How does a binder grip a sheet of strands where aromatic rings and methionines lie among positively charged lysines? It has to cover greasy surface while accommodating the charges beside it. That is the problem a nanobody faces on this target, a DUF1801 domain-containing protein. All structures and binding outcomes here are computed, not measured.

Target sequence: MPATIEEFNRGLDGTIAEVARKLEPLIGRGLPGSEAKVWHGHPVWFRGKDPLVGYKPYPRFVTLMFWQGQQFADPGDLKPASNQMAVIKYASPDEVDEAAVLEWARQAQSLAAE

Starting nanobody: QVQLQESGGGLVQAGGSLRLSCKASGISLSDYDMTWYRQAPGKERELVALIDFFGDTETVDSVKGRFTISRDNVQNTVYLEMNNLKPEDTAVYYCNAWSWENPPYYWGQGTQVTVSS

In silico complex, binder last:
């Protein structure tokens, strides 16, 4: 299993790889100081012990998930999931709204700092 | 205690059909991404079909048009309808329930599907 997010992303192919490569730097930019690692087989950004953001690739789409996403003041197109989480799915890199992803990561950063 | 129990496997002739079931206890499947995986002898386990927590489905290209995943939230069961089976579909089929919770996933024990020519 890949130990780093870079190694994880290198194992992806096609449009799924392109989505992951767009997401990784945007999430990192919005979460300065977070620890990013592969956790339970998927990329995850942590603050201390708390997971904040992760993504999981499937054959035809990538799910991006925020653990506190239902607490966001500006959730945009995120859809609520169980337990405070919110998610969005991307089938291609053209679907990634980079400004939205960066803003969601910044909202996650703000909630974690409280 | 969480349990996923697969059933419906067996021996079938090429061109035939099977319906696999994965019944869950201890969790509500509507909160999970549910997948069917398969593992043929000497190969890595591979994803075959997905129904996400929204109810949207995906299948891999090798089974597209032949396999259909579905979910019955009242019965807490996921199905894999397999039609026009081919010998290359021979494998142990596993049900998986995955969520972003910590710890994130459960596996069934598997059910054997054998397709003879």
């Amino acid at each position: 299993m890949p130990a780093t997010i870079e190694e994880f992303n290198r194992g992806l192919d096609g449009t799924i790889a392109e989505v992951a490569r767009k997401l990784e730097p945007l999430i990192g930019r919005g979460l300065p100081g977070s620890e990013a690692k592969v956790w339970h087989g998927h990329p995850v950004w942590f603050r201390g012990k708390d997971p904040l953001v992760g993504y999981k690739p499937y054959p035809r789409f990538v799910t991006l998930m925020f653990w506190q996403g239902q607490q966001f003041a500006d959730p945009g197109d995120l859809k609520p999931a169980s337990n405070q989480m919110a998610v969005i799915k991307y089938a291609s890199p053209d679907e990634v709204d980079e400004a939205a992803v960066l803003e969601w990561a910044r909202q996650a950063q703000s909630l974690a700092a409280e | 205690q969480v349990q996923l129990q697969e059933s419906g496997g067996g021996l079938v002739q090429a061109g035939g059909s099977l319906r696999l079931s994965c019944k869950a206890s201890g969790i509500s499947l509507s909160d999970y991404d549910m997948t069917w995986y398969r593992q043929a002898p000497g190969k890595e386990r591979e994803l075959v079909a997905l129904i996400d927590f929204f109810g949207d489905t995906e299948t891999v290209d090798s089974v597209k048009g032949r396999f259909t995943i579905s979910r019955d939230n009242v019965q807490n069961t996921v199905y894999l309808e397999m039609n026009n089976l081919k010998p290359e579909d021979t494998a142990v089929y596993y049900c998986n329930a995955w969520s972003w919770e910590n710890p994130p996933y459960y596996w069934g024990q598997g059910t054997q599907v054998t397709v003879s020519s």

Residues are numbered sequentially along each chain, not by an antibody scheme. Each mutant is made from and compared with the best design so far, the incumbent.

What happens with Asp31Asn in the binder's CDR1 loop and Pro104Arg in CDR3? Asp31 grazes target Ser82, and Pro104 rests on target His40. Predicted affinity rises, and this mutant becomes the incumbent. Neither new residue makes much contact, but binder Pro103 and Tyr105 gain hydrogen bonds to target His40 and His42 respectively, suggesting that CDR3 settles better.

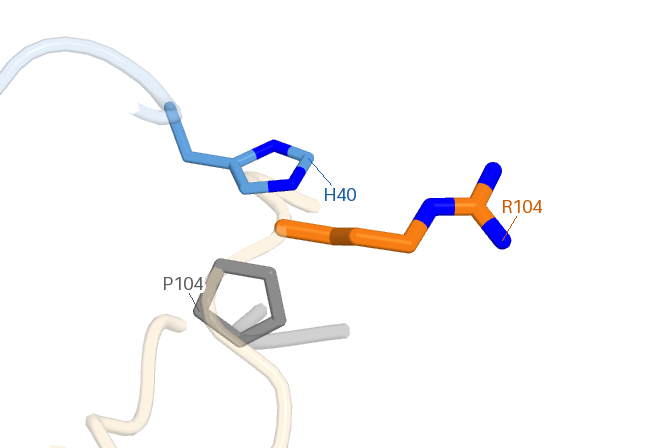
Pro104Arg beside target His40, with the old side chain gray, the new one orange and the target blue. Only one of the repeated predictions is pictured each time, with dashes for its possible hydrogen bonds; the text follows the consensus of the predictions, so the two can differ.

How do Trp98Phe and Pro103Met fare? Trp98 lies against target His42 and Lys56, and Pro103 against target Trp39 and His40. Computed binding goes up, and both are kept. Phe98 retains only Lys56, while Met103 adds target His42 and Trp67. Flexible methionine plausibly suits this aromatic cluster, though the two effects cannot be separated.

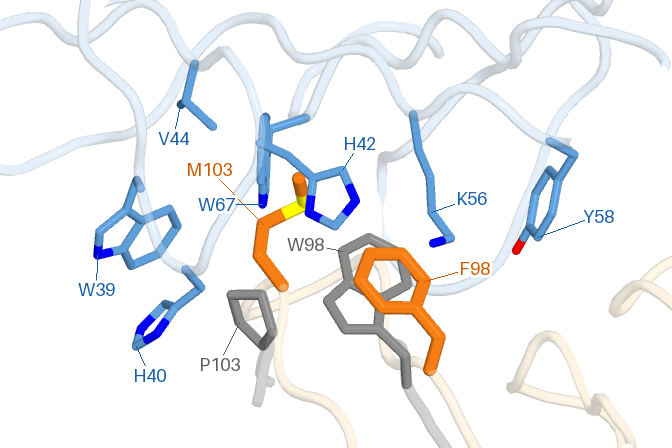
Pro103Met and Trp98Phe with target Trp39, His40, His42, Lys56 and Trp67.

What about Phe54Tyr in CDR2 with Phe98Gly? Phe54 covers target Lys79, Pro80 and Val87, and Phe98 meets target Lys56. Predicted affinity falls sharply. No reliable binding arrangement emerges, so any reason is conjecture, but glycine could leave a gap and loosen CDR3.

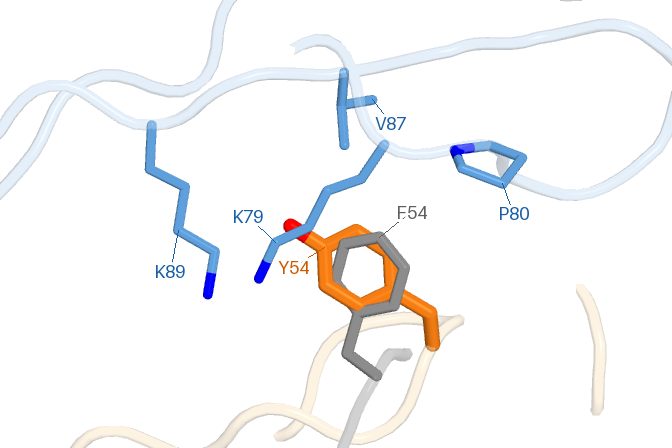
Phe54Tyr near target Lys79, Pro80, Val87 and Lys89.

What follows from Phe54Leu, Trp100Ser and Asn102Gly? Phe54 sits on the patch around target Val87, Trp100 spans target Lys56, Thr63, Met65 and Met85, and Asn102 brushes target Trp39 and His40. There is a large decrease in predicted affinity. The nanobody docks differently, with Leu54 on target Met85, Ser100 at target Lys56 and Pro57, and Gly102 free. Losing tryptophan's broad ring may remove an anchor.

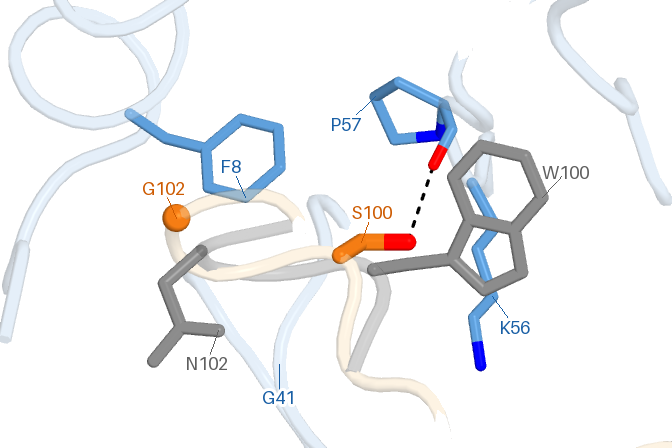
Trp100Ser and Asn102Gly near target Lys56 and Pro57, with the old binder laid onto the new pose.

And if two CDR2 acids become hydrophobic, through Asp56Leu and Glu58Met? Asp56 forms a salt bridge with target Lys89, and Glu58 leans on target Phe61. Computed binding goes down steeply. The complex cannot be modelled with confidence, but depriving Lys89 of a charge partner is a plausible cost.

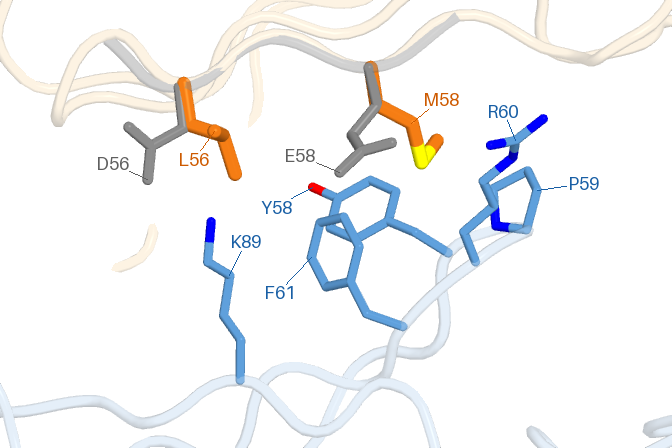
Asp56Leu and Glu58Met, laid onto the earlier pose, near target Arg60, Phe61 and Lys89.

What do Phe53Val and Glu101Arg do? Phe53 contacts target Ala81 and Val87, while Glu101 hydrogen-bonds to target Asn83 and, through its backbone, to target Trp67. Predicted affinity decreases. Arg101 keeps the backbone bond but merely rests against Asn83. Val53 has no lasting contact and is probably too short to reach.

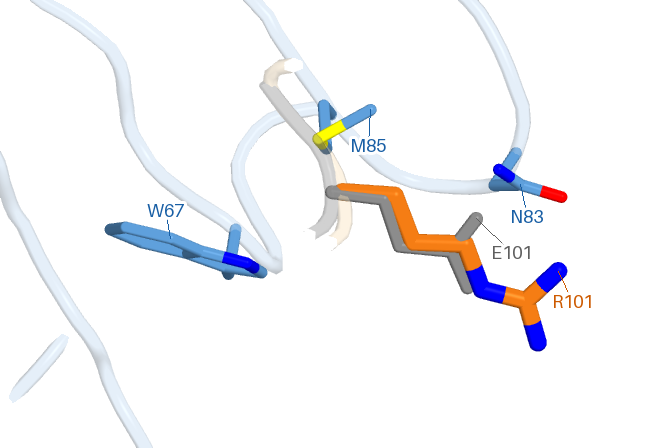
Glu101Arg with target Trp67, Asn83 and Met85.

How does the binder respond to Asp33Thr and Phe98Leu? Asp33, in CDR1, hydrogen-bonds to target Tyr58, and Phe98 lies along target Lys56. Predicted affinity falls a long way. With no dependable pose to inspect, losing the carboxylate and losing the flat ring are both possible causes.

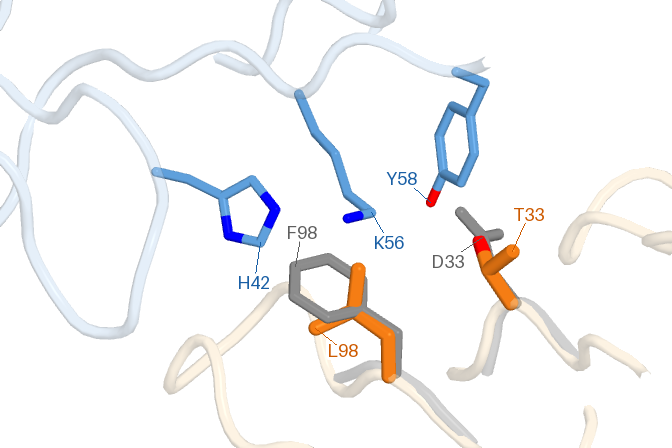
Phe98Leu and Asp33Thr near target His42, Lys56 and Tyr58.

What comes of pairing Asp52Glu with Phe98Gly? Asp52, in CDR2, makes a salt bridge to target Lys89, and Phe98 touches target Lys56. Computed binding goes far down, again without a trustworthy pose. Both mutants containing Gly98 behave this way, which casts suspicion on it without clearing the longer acid.

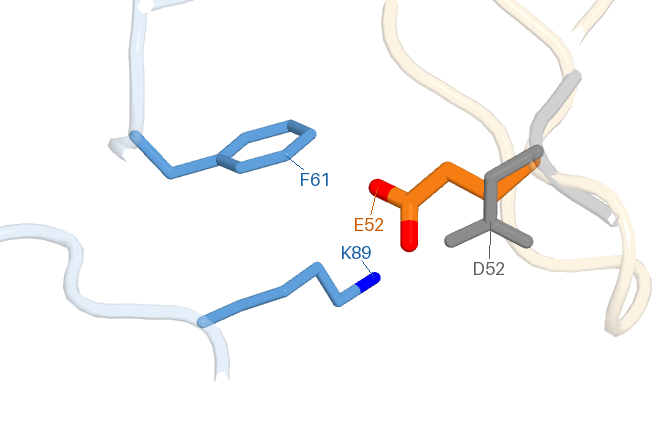
Asp52Glu, laid onto the earlier pose, beside target Phe61 and Lys89.

Where do Phe54Ser and Tyr105Phe lead? Phe54 covers target Lys79, Pro80 and Val87, and Tyr105 hydrogen-bonds to target His42 and Lys56. Predicted affinity falls. Ser54 only skims target Lys89, and Phe105 touches His42 but makes neither bond. Lost hydrophobic cover and the missing hydroxyl could each contribute.

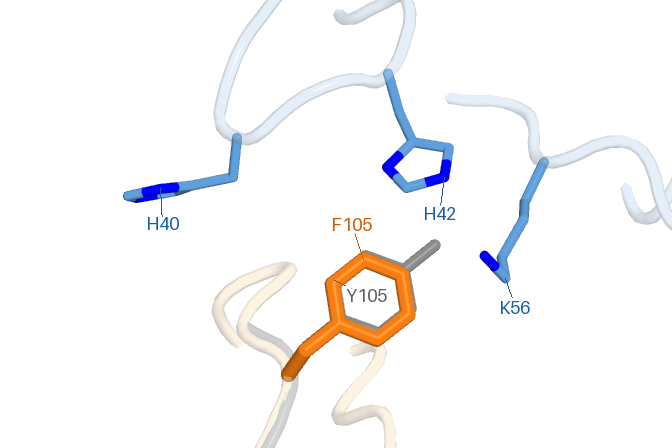
Tyr105Phe with target His40, His42 and Lys56.

What if two CDR2 rings become branched chains, with Phe53Ile and Phe54Leu? Between them, the rings touch target Lys79, Pro80, Ala81 and Val87. Predicted affinity increases greatly, giving a new incumbent. Ile53 holds Ala81 and Val87, and Leu54 holds Lys79 and Val87. Binder Ser30 and Arg104 also gain hydrogen bonds to target Ser82 and His40 respectively. Slimmer side chains may cover the patch while letting the other loops seat better.

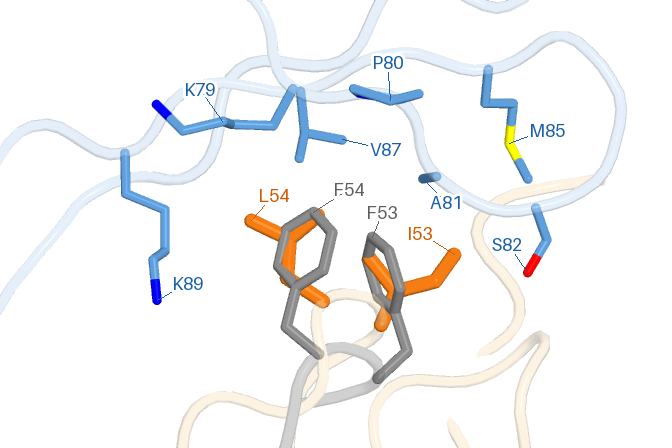
Phe54Leu and Phe53Ile among target Lys79, Pro80, Ala81 and Val87.

How do Asn102Lys and Arg104Pro compare? Both old residues hydrogen-bond to target His40, Asn102 through its backbone. Computed binding goes down markedly. Lys102 keeps its bond and reaches target Trp39, but Pro104 makes no bond, and binder Met103 loses its packing on target Trp39 and His42. Proline's rigidity may be reshaping the loop.

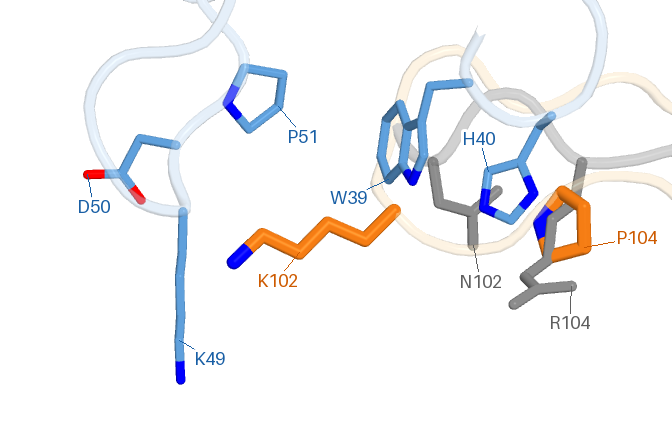
Asn102Lys and Arg104Pro near target Trp39, His40 and Asp50.

What is the effect of Asp33Gly, Leu54Phe and Arg104Tyr? Asp33 and Arg104 hydrogen-bond to target Tyr58 and His40 respectively, and Leu54 touches target Lys79 and Val87. Predicted affinity decreases sharply. Phe54 still covers its patch, but Gly33 loses contact and Tyr104 simply lies against His40. The lost bonds probably matter, and the bulkier ring at 54 may too.

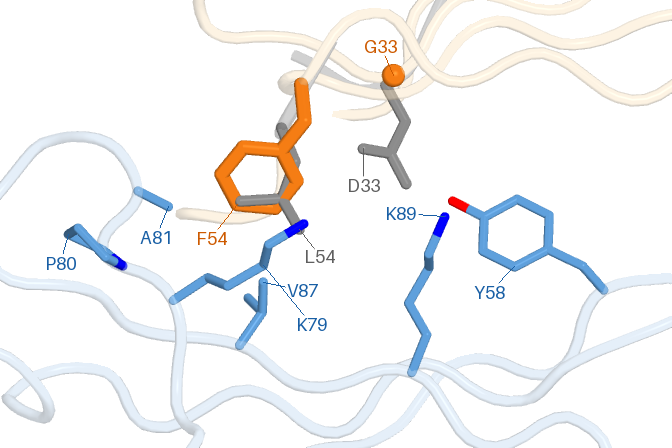
Leu54Phe and Asp33Gly with target Tyr58, Lys79, Pro80 and Val87.

And Asp33Trp with Arg104Asn? The old residues supply those same bonds to target Tyr58 and His40. The fall in predicted affinity is large. Trp33 presses on target Tyr58 and Thr63, while Asn104 scarcely reaches His40. Added bulk apparently cannot make up for the missing polar contacts.

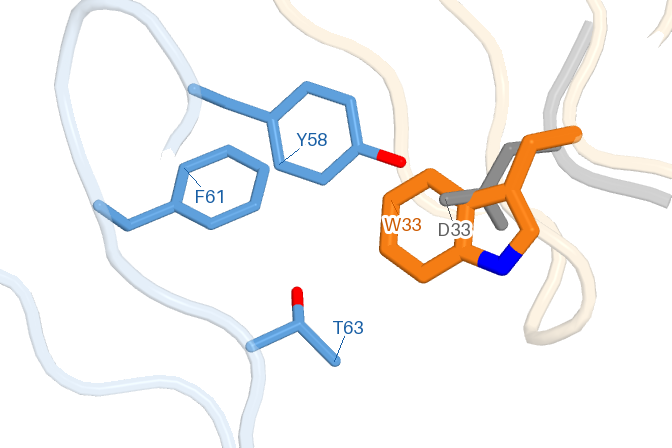
Asp33Trp with target Tyr58, Phe61 and Thr63.

What do Leu29Val, Glu101Arg and Tyr105Asp bring? Leu29, in CDR1, has no stable target contact, the Glu101 backbone bonds to target Trp67, and Tyr105 bonds to target His42 and Lys56. Predicted affinity rises, and all three carry forward. Val29 stays out of contact, Arg101 keeps the backbone bond, and Asp105 forms a salt bridge with Lys56. That charge pair is the most visible explanation, though no mutant isolates it.

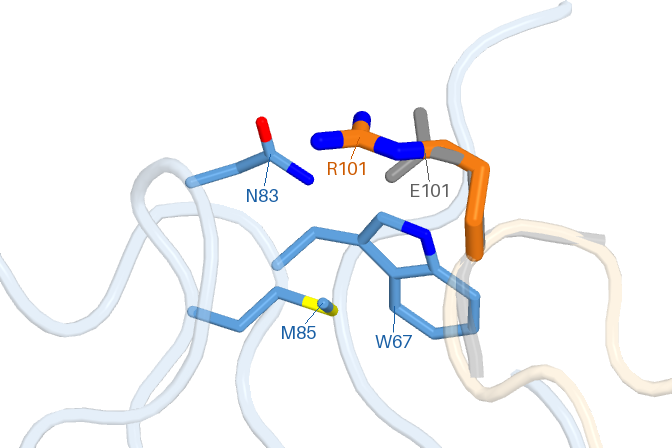
Glu101Arg beside target Trp67, Asn83 and Met85.

What happens with Asp33Tyr, Asp52Tyr and Trp100Gln? The two acids engage target Tyr58 and Lys89 respectively, and Trp100 covers the strands around target Met65. Computed binding goes down heavily. No credible pose is found, perhaps because three separate attachment points change at once.

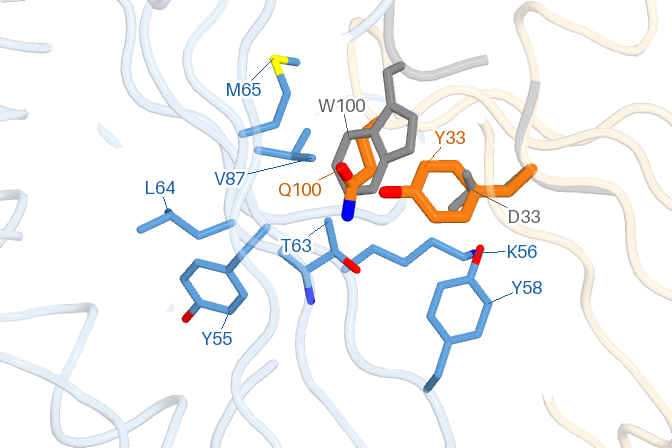
Trp100Gln and Asp33Tyr, laid onto the earlier pose, near target Lys56, Tyr58, Thr63 and Met65.

How do Leu54Asp and Arg104His fare? Leu54 rests on target Lys79 and Val87, and Arg104 bonds to target His40. Predicted affinity falls steeply. Asp54 gains salt bridges to target Lys79 and Lys89 but leaves Val87, and His104 hardly meets His40. Charge pairs compete with water and may not repay the lost packing and hydrogen bond.

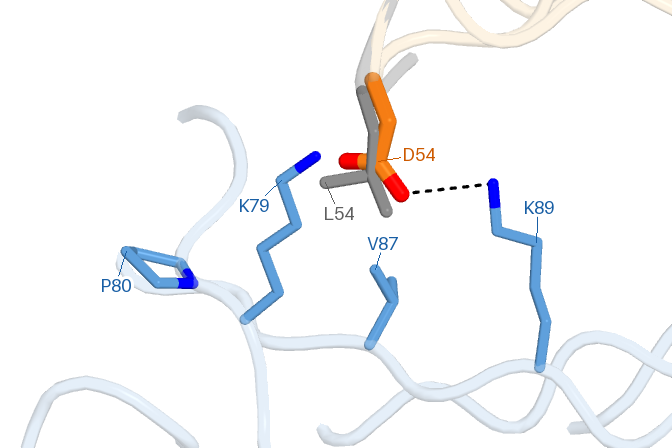
Leu54Asp with target Lys79, Pro80, Val87 and Lys89.

What about Glu58Ala and Met103Leu? Glu58 leans on target Phe61, and Met103 nestles among target Trp39, His42, Val44 and Trp67. Computed binding goes down. Ala58 only grazes Phe61, Leu103 misses Val44, and binder Asn102 and Arg104 lose their bonds to target His40. Branched leucine may fit this cluster less deeply than methionine.

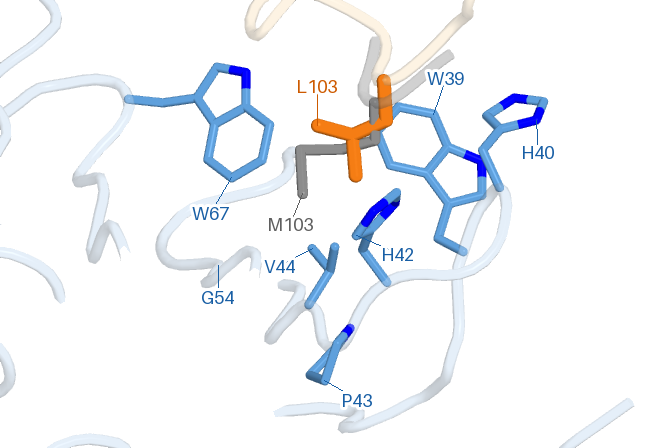
Met103Leu among target Trp39, His42, Val44 and Trp67.

What do Arg101Phe and Arg104Ile change? The Arg101 backbone bonds to target Trp67, and Arg104 bonds to target His40. Predicted affinity holds about steady, and the incumbent stays. Phe101 keeps the backbone bond and adds target Met85, while Ile104 touches His40 without bonding. The gain and loss may cancel.

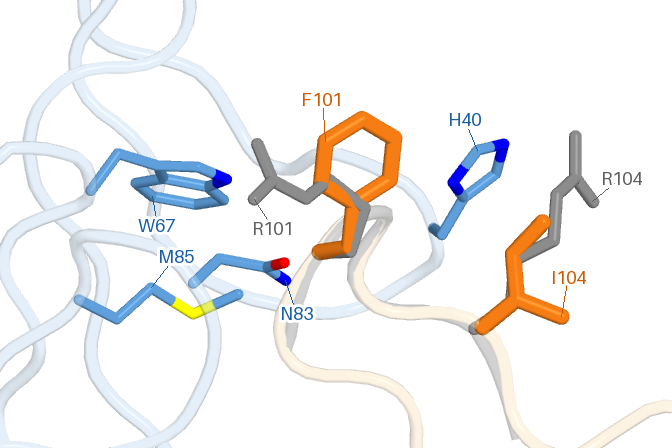
Arg101Phe and Arg104Ile with target His40, Trp67, Asn83 and Met85.

Which design comes out best overall? It carries Leu29Val, Asp31Asn, Phe53Ile, Phe54Leu, Trp98Phe, Glu101Arg, Pro103Met, Pro104Arg and Tyr105Asp. Its predicted affinity is far above that of the start, and its interface is confidently modelled.

Final nanobody: QVQLQESGGGLVQAGGSLRLSCKASGISVSNYDMTWYRQAPGKERELVALIDILGDTETVDSVKGRFTISRDNVQNTVYLEMNNLKPEDTAVYYCNAFSWRNMRDYWGQGTQVTVSS

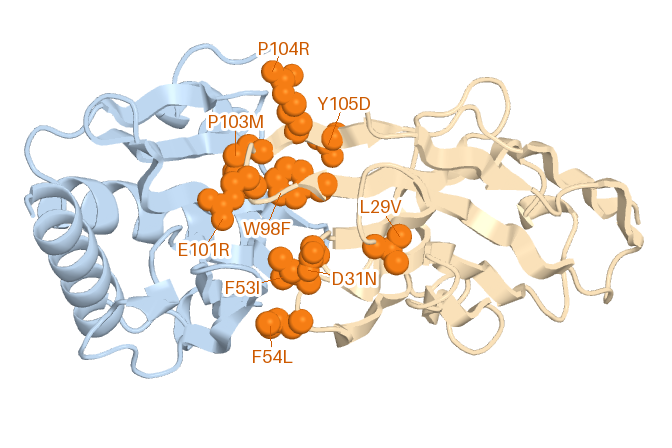
The final complex, with the target pale blue, the binder pale orange and side chains that differ from the start as orange spheres.

So what does this target want from a binder? Every mutant combines substitutions, so single-position preferences are inferences. In CDR3, the predictions favor Trp100 across the strands, Phe98 against target Lys56 and flexible Met103 in the aromatic cluster. In CDR2, they favor medium aliphatic side chains, Ile53 and Leu54, over target Ala81 and Val87.

Around that packing, they favor matched polar partners: binder Asp33 for target Tyr58, binder Asp52 and Asp56 for target Lys89, and binder Asp105 for target Lys56. Binder position 101 bonds through its backbone and tolerates varied side chains. Arginine at 104 suits target His40, though isoleucine is tolerated alongside Phe101.

The predictions disfavor glycine at binder position 98, small or polar replacements for Trp100, valine at 53, polar residues at 54, and giving up the aspartates that meet target Tyr58 and Lys89.